# Substitutions in a nanobody against an XRE family regulator

The target is an XRE family transcriptional regulator from Streptomycetaceae, possibly a single domain of it.

Target sequence: MEQLPDSVDLDIFERRIGAALRTIRQVRGCSLHGALDVFTERYEVLRREQPDRFRLTREEYSEGVYT

Starting nanobody, numbered sequentially along the chain: QVKLQESGGGLVQPGESLTLSCAVSVRSFAFLPLGWYRQAPGKQREMVASITPSGKTKYLDSVKGRFTVSRDNTKNTVKLQMNSLKPEDTAIYYCNAIFRFGTFSVEYWGQGTQVTVSS

The two are predicted to dock like this:
Amino acid sequence: MEQLPDSVDLDIFERRIGAALRTIRQVRGCSLHGALDVFTERYEVLRREQPDRFRLTREEYSEGVYT
Amino acid sequence: QVKLQESGGGLVQPGESLTLSCAVSVRSFAFLPLGWYRQAPGKQREMVASITPSGKTKYLDSVKGRFTVSRDNTKNTVKLQMNSLKPEDTAIYYCNAIFRFGTFSVEYWGQGTQVTVSS
């Protein structure tokens, strides 16, 4: 598992999805599709390992993606 | 590498029903609004139904009351129940997923499945 900057985890916890994706793209030099895959994988790890760091439910987290 | 795969199309008589299904293998499934679009010969592709991650739906006016979109986030599928089919519903139906956030925009489209309602 390649290391991501600590800011990615913080952005995920705070639902700063755009910032997280931007950082992942910069660090990995990948497409946005690849960055979404990395984001989703890390998100699921954090939900499992640090669930109390999230203020939103899984449903609430995804609700603002297109607004 | 197929990310969305439609199934369930076919040839039916007016008034019959079909259920379309779409298997979504994109890992960001839970964040994506999902939808069904259709394209009839010689026409522009049009939105038929959409469903948000929270389950909110929108429909093309001409299919309201006849079509129902649903999603199963556990199985990573989206379905379109099509009742009271009419010849005007004849089209290739595409499943899609759109990620849009700030300046980021990514679209995923299936290959389509043919629905033919005899005239």

All structures and binding outcomes here come from computed predictions, not measurements.

1. What follows from changing the binder's Phe101 to Glu and Val106 to Leu, both in CDR3? Result: The predicted effect is positive, and this variant becomes the parent, the design on which further substitutions are made. Glu101 keeps phenylalanine's contact with target Ile17 but gives up Gly18 and Val65. The longer Leu106 reaches target His33 as well as Leu32, which may account for the gain.

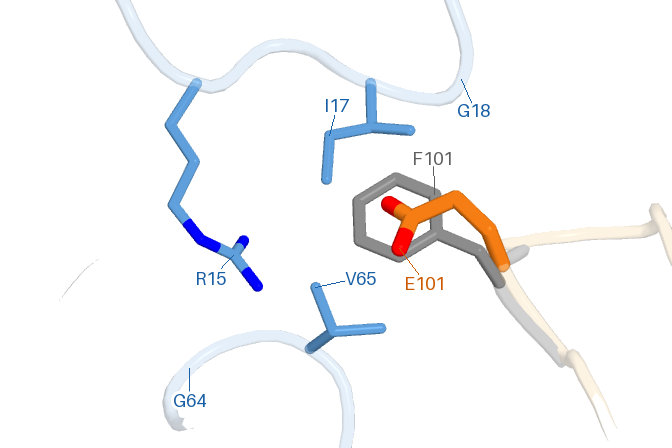
Phe101 to Glu near target Arg15, Ile17, Gly18 and Val65, with the old side chain gray, the new one orange and target residues blue. In every panel, a dashed line is a polar contact in that particular model; the text counts only contacts that most of the models share.

2. How does the parent respond to Lys56 to Arg in CDR2 and Phe104 to Leu in CDR3? Result: The variant outperforms it in silico, and both substitutions are kept. Arg56 preserves the salt bridge to target Glu63. Leu104 still lies against target Leu21, Arg22 and Leu32, but leaves Gly18 and Arg25, so a large ring seems unnecessary here.

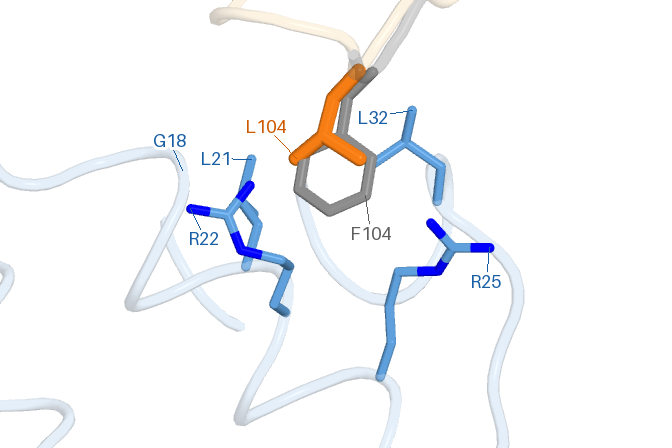
Phe104 to Leu beside target Gly18, Leu21, Arg22, Arg25 and Leu32.

3. What happens with Phe99 to Val and Leu106 to Val in CDR3? Result: The variant is predicted to bind much more weakly, so the parent stays. Val99 holds target Leu36 but loses Leu21, Val106 loses target His33, and the binder's Leu104 comes away from Leu21 and Leu32. The shorter side chains probably leave this hydrophobic patch underfilled, despite a new salt bridge from Glu101 to target Arg22.

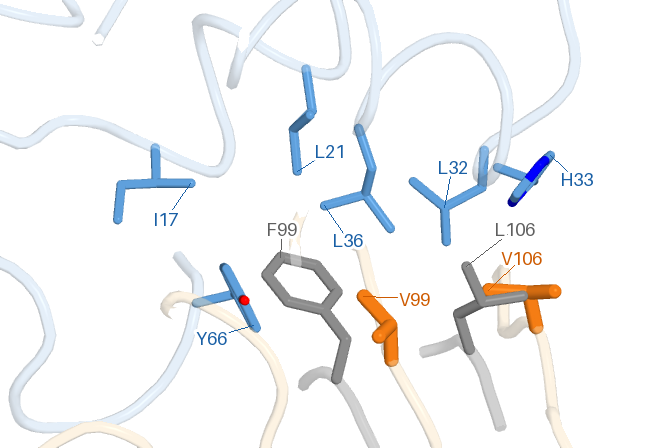
Phe99 to Val and Leu106 to Val among target Leu21, Leu32, His33 and Leu36.

4. What is the effect of Ser28 to Lys in CDR1 with Ser105 to Tyr in CDR3? Result: It is expected to reduce affinity, and neither is kept. Position 28 trades target Leu36 for Asp37, while the neighboring Arg27 loses its packing against target Glu41. Tyr105, like serine, only grazes target Leu32, so its ring adds little contact.

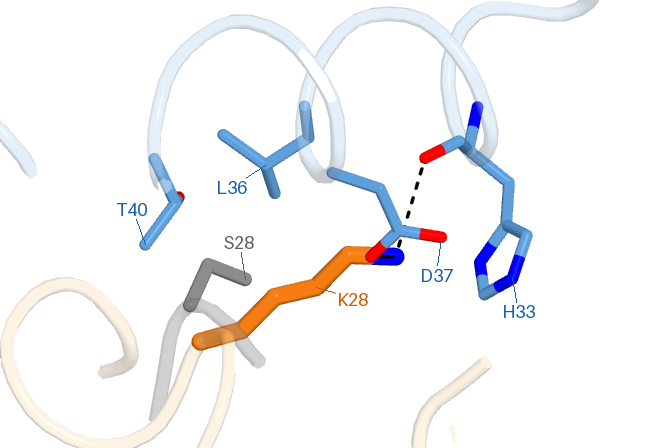
Ser28 to Lys with target His33, Leu36, Asp37 and Thr40.

5. How do Thr52 to Val in CDR2 and Leu104 to Glu in CDR3 fare? Result: The variant is far inferior by the score and is dropped. Valine lacks the hydroxyl that hydrogen-bonded to target Glu63. Glu104 forms a salt bridge with target Arg25 and keeps Leu32, but gives up Leu21 and Arg22. The new charge pair apparently cannot repay these losses.

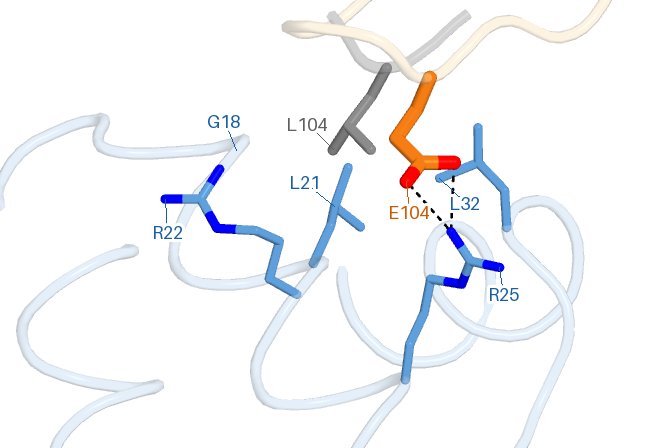
Leu104 to Glu near target Leu21, Arg22, Arg25 and Leu32.

6. What comes of Ser28 to Glu together with Leu104 to Ile? Result: The predicted effect is strongly negative, and the parent stands. Glu28 leaves target Leu36 and sits close to Asp37, where like charges probably repel. Ile104 retains target Leu21 and Leu32 but loses Arg22, and the binder's Tyr108 loses its hydrogen bond to target His33.

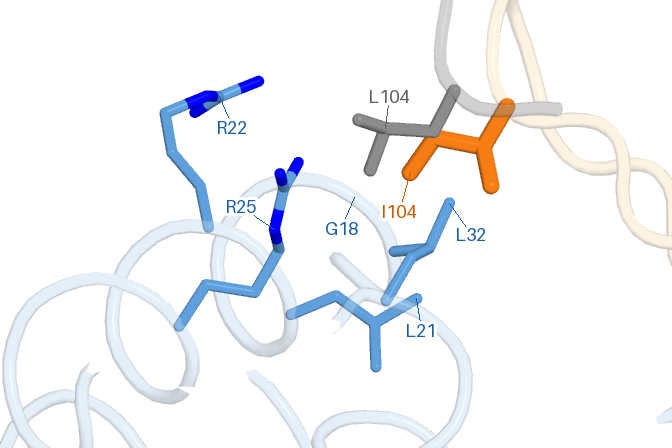
Leu104 to Ile near target Leu21, Arg22, Arg25 and Leu32.

7. What if Arg27 in CDR1 and Tyr108 in CDR3 both change to Gln? Result: The variant underperforms badly in silico and is set aside. It cannot be placed reliably on the target, so its contacts are unknown. In the parent, Arg27 lies against target Asp37 and forms a salt bridge with Glu41, while Tyr108 packs against and hydrogen-bonds to target His33. Glutamine supplies neither the charge nor the ring.

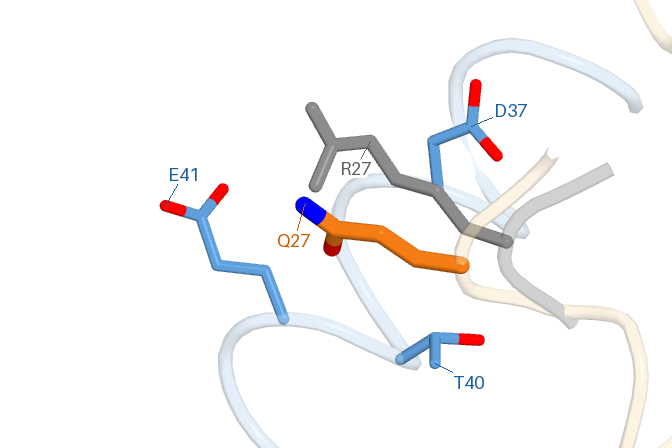
Arg27 to Gln with target Asp37, Thr40 and Glu41.

8. How does CDR2 respond to Pro53 to Leu and Arg56 to Lys? Result: Much weaker binding is predicted, and the parent is retained. Leu53 adds target Glu59 to the existing Ser62 contact, but Lys56 makes no lasting contact where arginine paired with target Glu63. Lysine formed that salt bridge in the starting design, so losing the rigid proline may have shifted the loop.

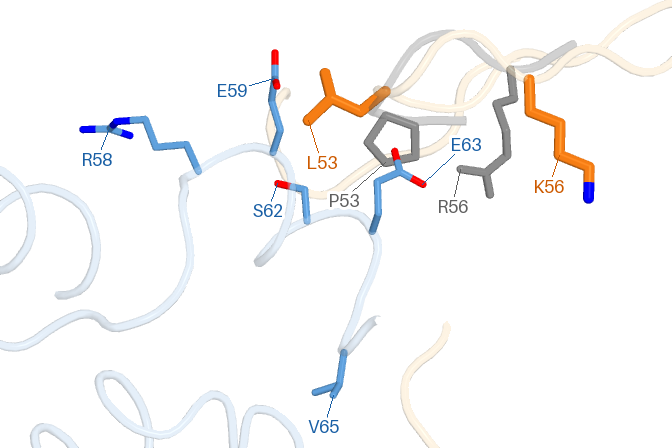
Pro53 to Leu and Arg56 to Lys near target Glu59, Ser62 and Glu63.

9. What do Arg27 to Ser and Glu101 to Ser do together? Result: The variant is inferior by the score and is not kept. Ser27 hydrogen-bonds to target Asp37 but loses the Glu41 salt bridge. Ser101 swaps packing against target Ile17 for a hydrogen bond to the Gly18 backbone. These small polar groups seem poor replacements for the longer, charged side chains.

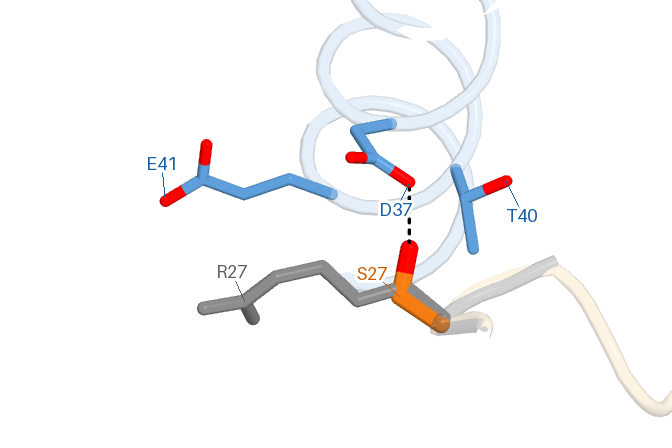
Arg27 to Ser with target Asp37, Thr40 and Glu41.

10. How does CDR1 fare with Arg27 to Gly and Ser28 to Thr? Result: The pair is expected to reduce affinity sharply and is discarded. No dependable binding arrangement emerges. Glycine has no side chain to pair with target Glu41, and threonine adds a branch where serine met target Leu36. Either could matter, though all three replacements of Arg27 occur in variants that rank lower.

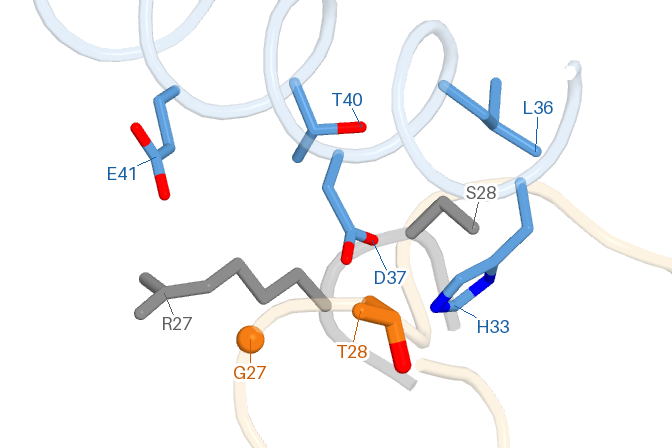
Arg27 to Gly and Ser28 to Thr, laid onto the parent's pose, near target Leu36, Asp37, Thr40 and Glu41.

11. What is the outcome of Ser54 to His in CDR2 and Leu106 to Arg in CDR3? Result: This variant is predicted to bind more weakly, leaving the parent in place. Ser54 hydrogen-bonds to target Glu63 through both backbone and side chain, whereas His54 loses both bonds and rests against Glu59. Arg106 loses target His33 and brings a charge next to the nonpolar Leu32.

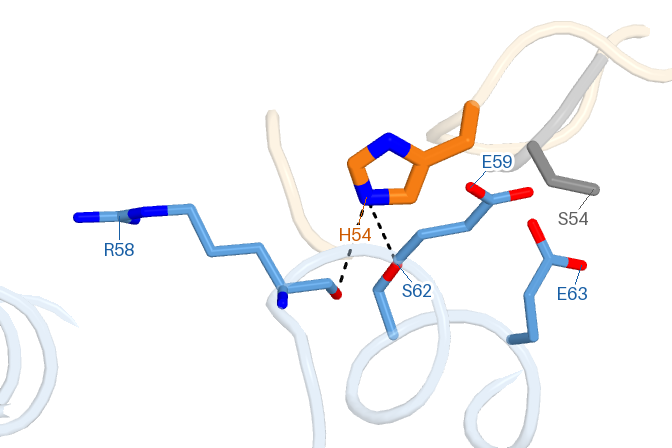
Ser54 to His near target Arg58, Glu59, Ser62 and Glu63.

12. What does Phe99 to Ser do on its own? Result: The predicted effect is severely negative, so Phe99 stays. The variant has no trustworthy modelled position on the target. With only one substitution, the loss can be assigned to position 99, probably because a small polar group cannot cover target Leu21 and Leu36 as the ring does.

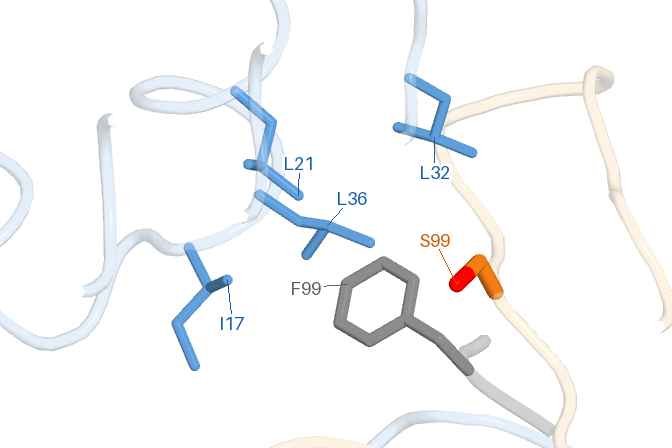
Phe99 to Ser among target Ile17, Leu21, Leu32 and Leu36.

13. What about Pro53 to Asn with Ser54 to Tyr in CDR2? Result: The variant underperforms in silico and goes no further. Asn53 gains a hydrogen bond to target Ser62, but Tyr54, like histidine before it, abandons target Glu63 for Glu59. A bulky residue at 54 may keep the loop from approaching Glu63.

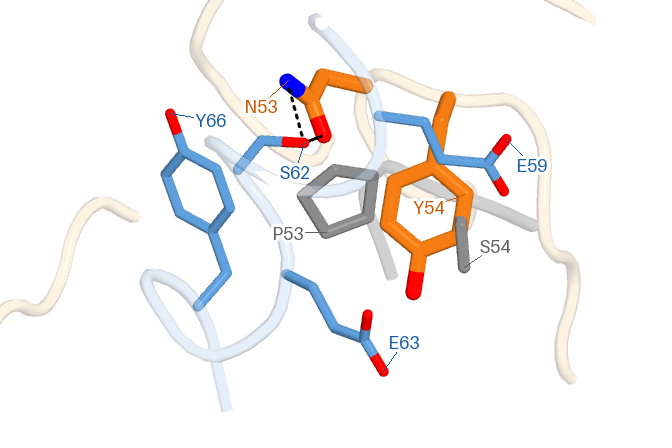
Pro53 to Asn and Ser54 to Tyr with target Glu59, Ser62, Glu63 and Tyr66.

14. What does Pro33 to Thr in CDR1 change? Result: The variant is far superior by the score and becomes the parent. Neither residue touches the target consistently here, so direct contacts do not explain the gain. Elsewhere, Glu101 gains a salt bridge to target Arg15, though that also appears in several lower-ranked variants. An effect on the binder's own loop shape is possible.

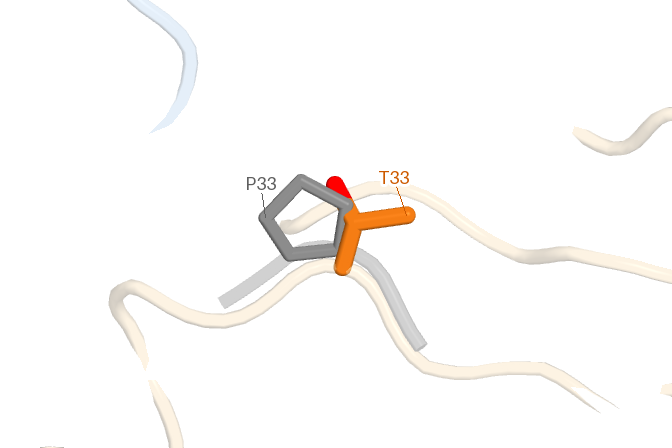
Pro33 to Thr, with no target residue close enough to be drawn.

15. How do Phe31 to Met in CDR1 and Leu106 to Phe in CDR3 perform? Result: Predicted affinity falls steeply, and both are rejected. Phe31 nestles among target Phe39, Thr40, Tyr43, Tyr61 and Ser62. Met31 keeps only Phe39 of these and shifts toward Ile17 and Leu36. Phe106 adds target Leu36 to its Leu32 and His33 contacts, so the loss of aromatic packing at 31 is the likelier cause.

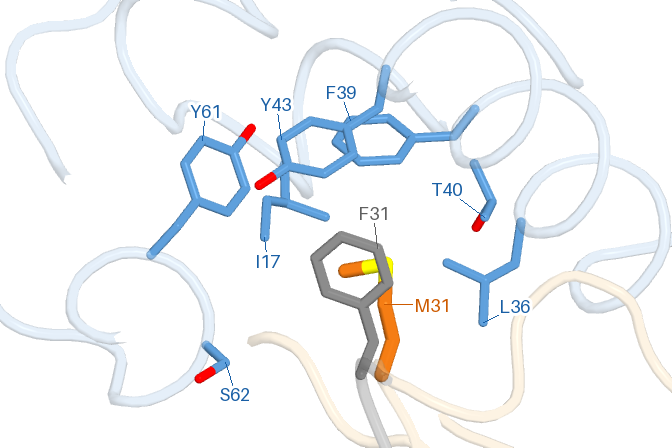
Phe31 to Met among target Ile17, Leu36, Phe39, Tyr43 and Tyr61.

16. What follows from Ala30 to Ile in CDR1 and Ser54 to Gly in CDR2? Result: The variant is predicted to bind more tightly and takes over as parent. Alanine only brushed target Ser62, whereas Ile30 sets a larger nonpolar surface against Tyr43. Gly54 keeps the backbone hydrogen bond to target Glu63, suggesting that serine's hydroxyl is dispensable. The two contributions cannot be separated.

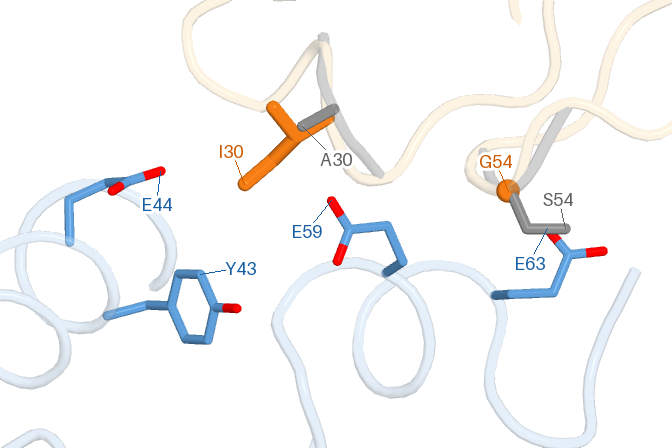
Ala30 to Ile and Ser54 to Gly with target Tyr43, Glu44, Glu59 and Glu63.

17. How does the parent take Pro53 to Ile and Gly55 to Asn in CDR2? Result: The predicted effect is negative, and neither is carried forward. Ile53 keeps target Ser62 and adds a backbone hydrogen bond to Glu63, while Asn55 loses glycine's faint contact with Glu63. These contacts explain little, but proline and glycine often shape turns, and replacing them may strain this one.

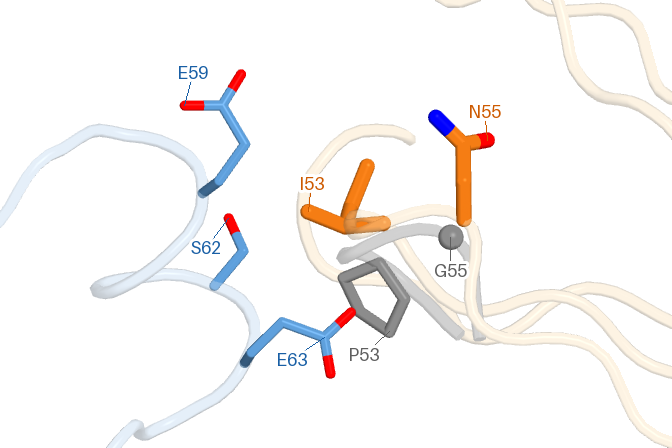
Pro53 to Ile and Gly55 to Asn near target Glu59, Ser62 and Glu63.

18. What happens with Arg100 to His and Ser105 to Gly in CDR3? Result: Predicted affinity is essentially unchanged, and the parent remains. Position 100 has no consistent target contact with either residue, and position 105 only skims target Leu32 before and after. Both appear peripheral to the interface.

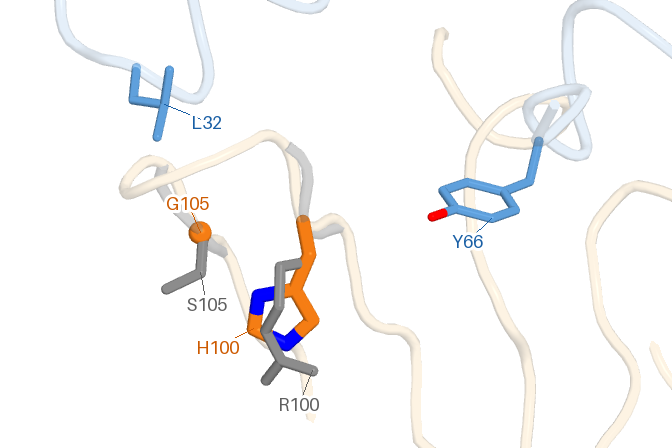
Arg100 to His and Ser105 to Gly with target Leu32 and Tyr66.

The best design overall is variant 16, which has a confidently modelled interface and is predicted to bind far more tightly than the start. It carries Ala30 to Ile, Pro33 to Thr, Ser54 to Gly, Lys56 to Arg, Phe101 to Glu, Phe104 to Leu and Val106 to Leu.

Final sequence: QVKLQESGGGLVQPGESLTLSCAVSVRSFIFLTLGWYRQAPGKQREMVASITPGGRTKYLDSVKGRFTVSRDNTKNTVKLQMNSLKPEDTAIYYCNAIFREGTLSLEYWGQGTQVTVSS

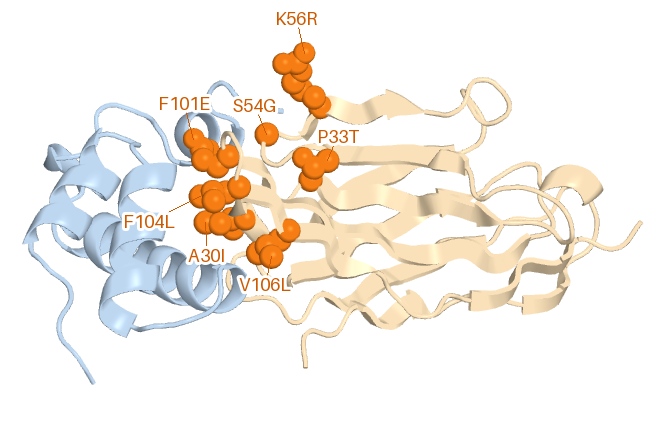
The whole final complex, with the target pale blue, the binder pale orange and side chains that differ from the start as orange spheres.

The predictions favor hydrophobic cover for the target's helical Leu21, Leu32 and Leu36, supplied by the binder's Phe99, Leu104 and Leu106, with Tyr108 against target His33. They also favor Phe31 among target Phe39, Tyr43 and Tyr61, with the nonpolar Ile30 alongside. The preferred polar partners are the binder's Arg27 for target Glu41, Glu101 for target Arg15, and the Thr52 hydroxyl and Gly54 backbone for target Glu63. In the binder's loops, the models prefer Thr33, Pro53 and small residues at 28 and 54.

They disfavor shrinking Phe99, removing the ring at 31 or the charge at 27, adding charge at 28, 104 or 106, and placing bulk at 54. Only the preferences for Phe99 and Thr33 rest on single substitutions; the others are inferred from pairs.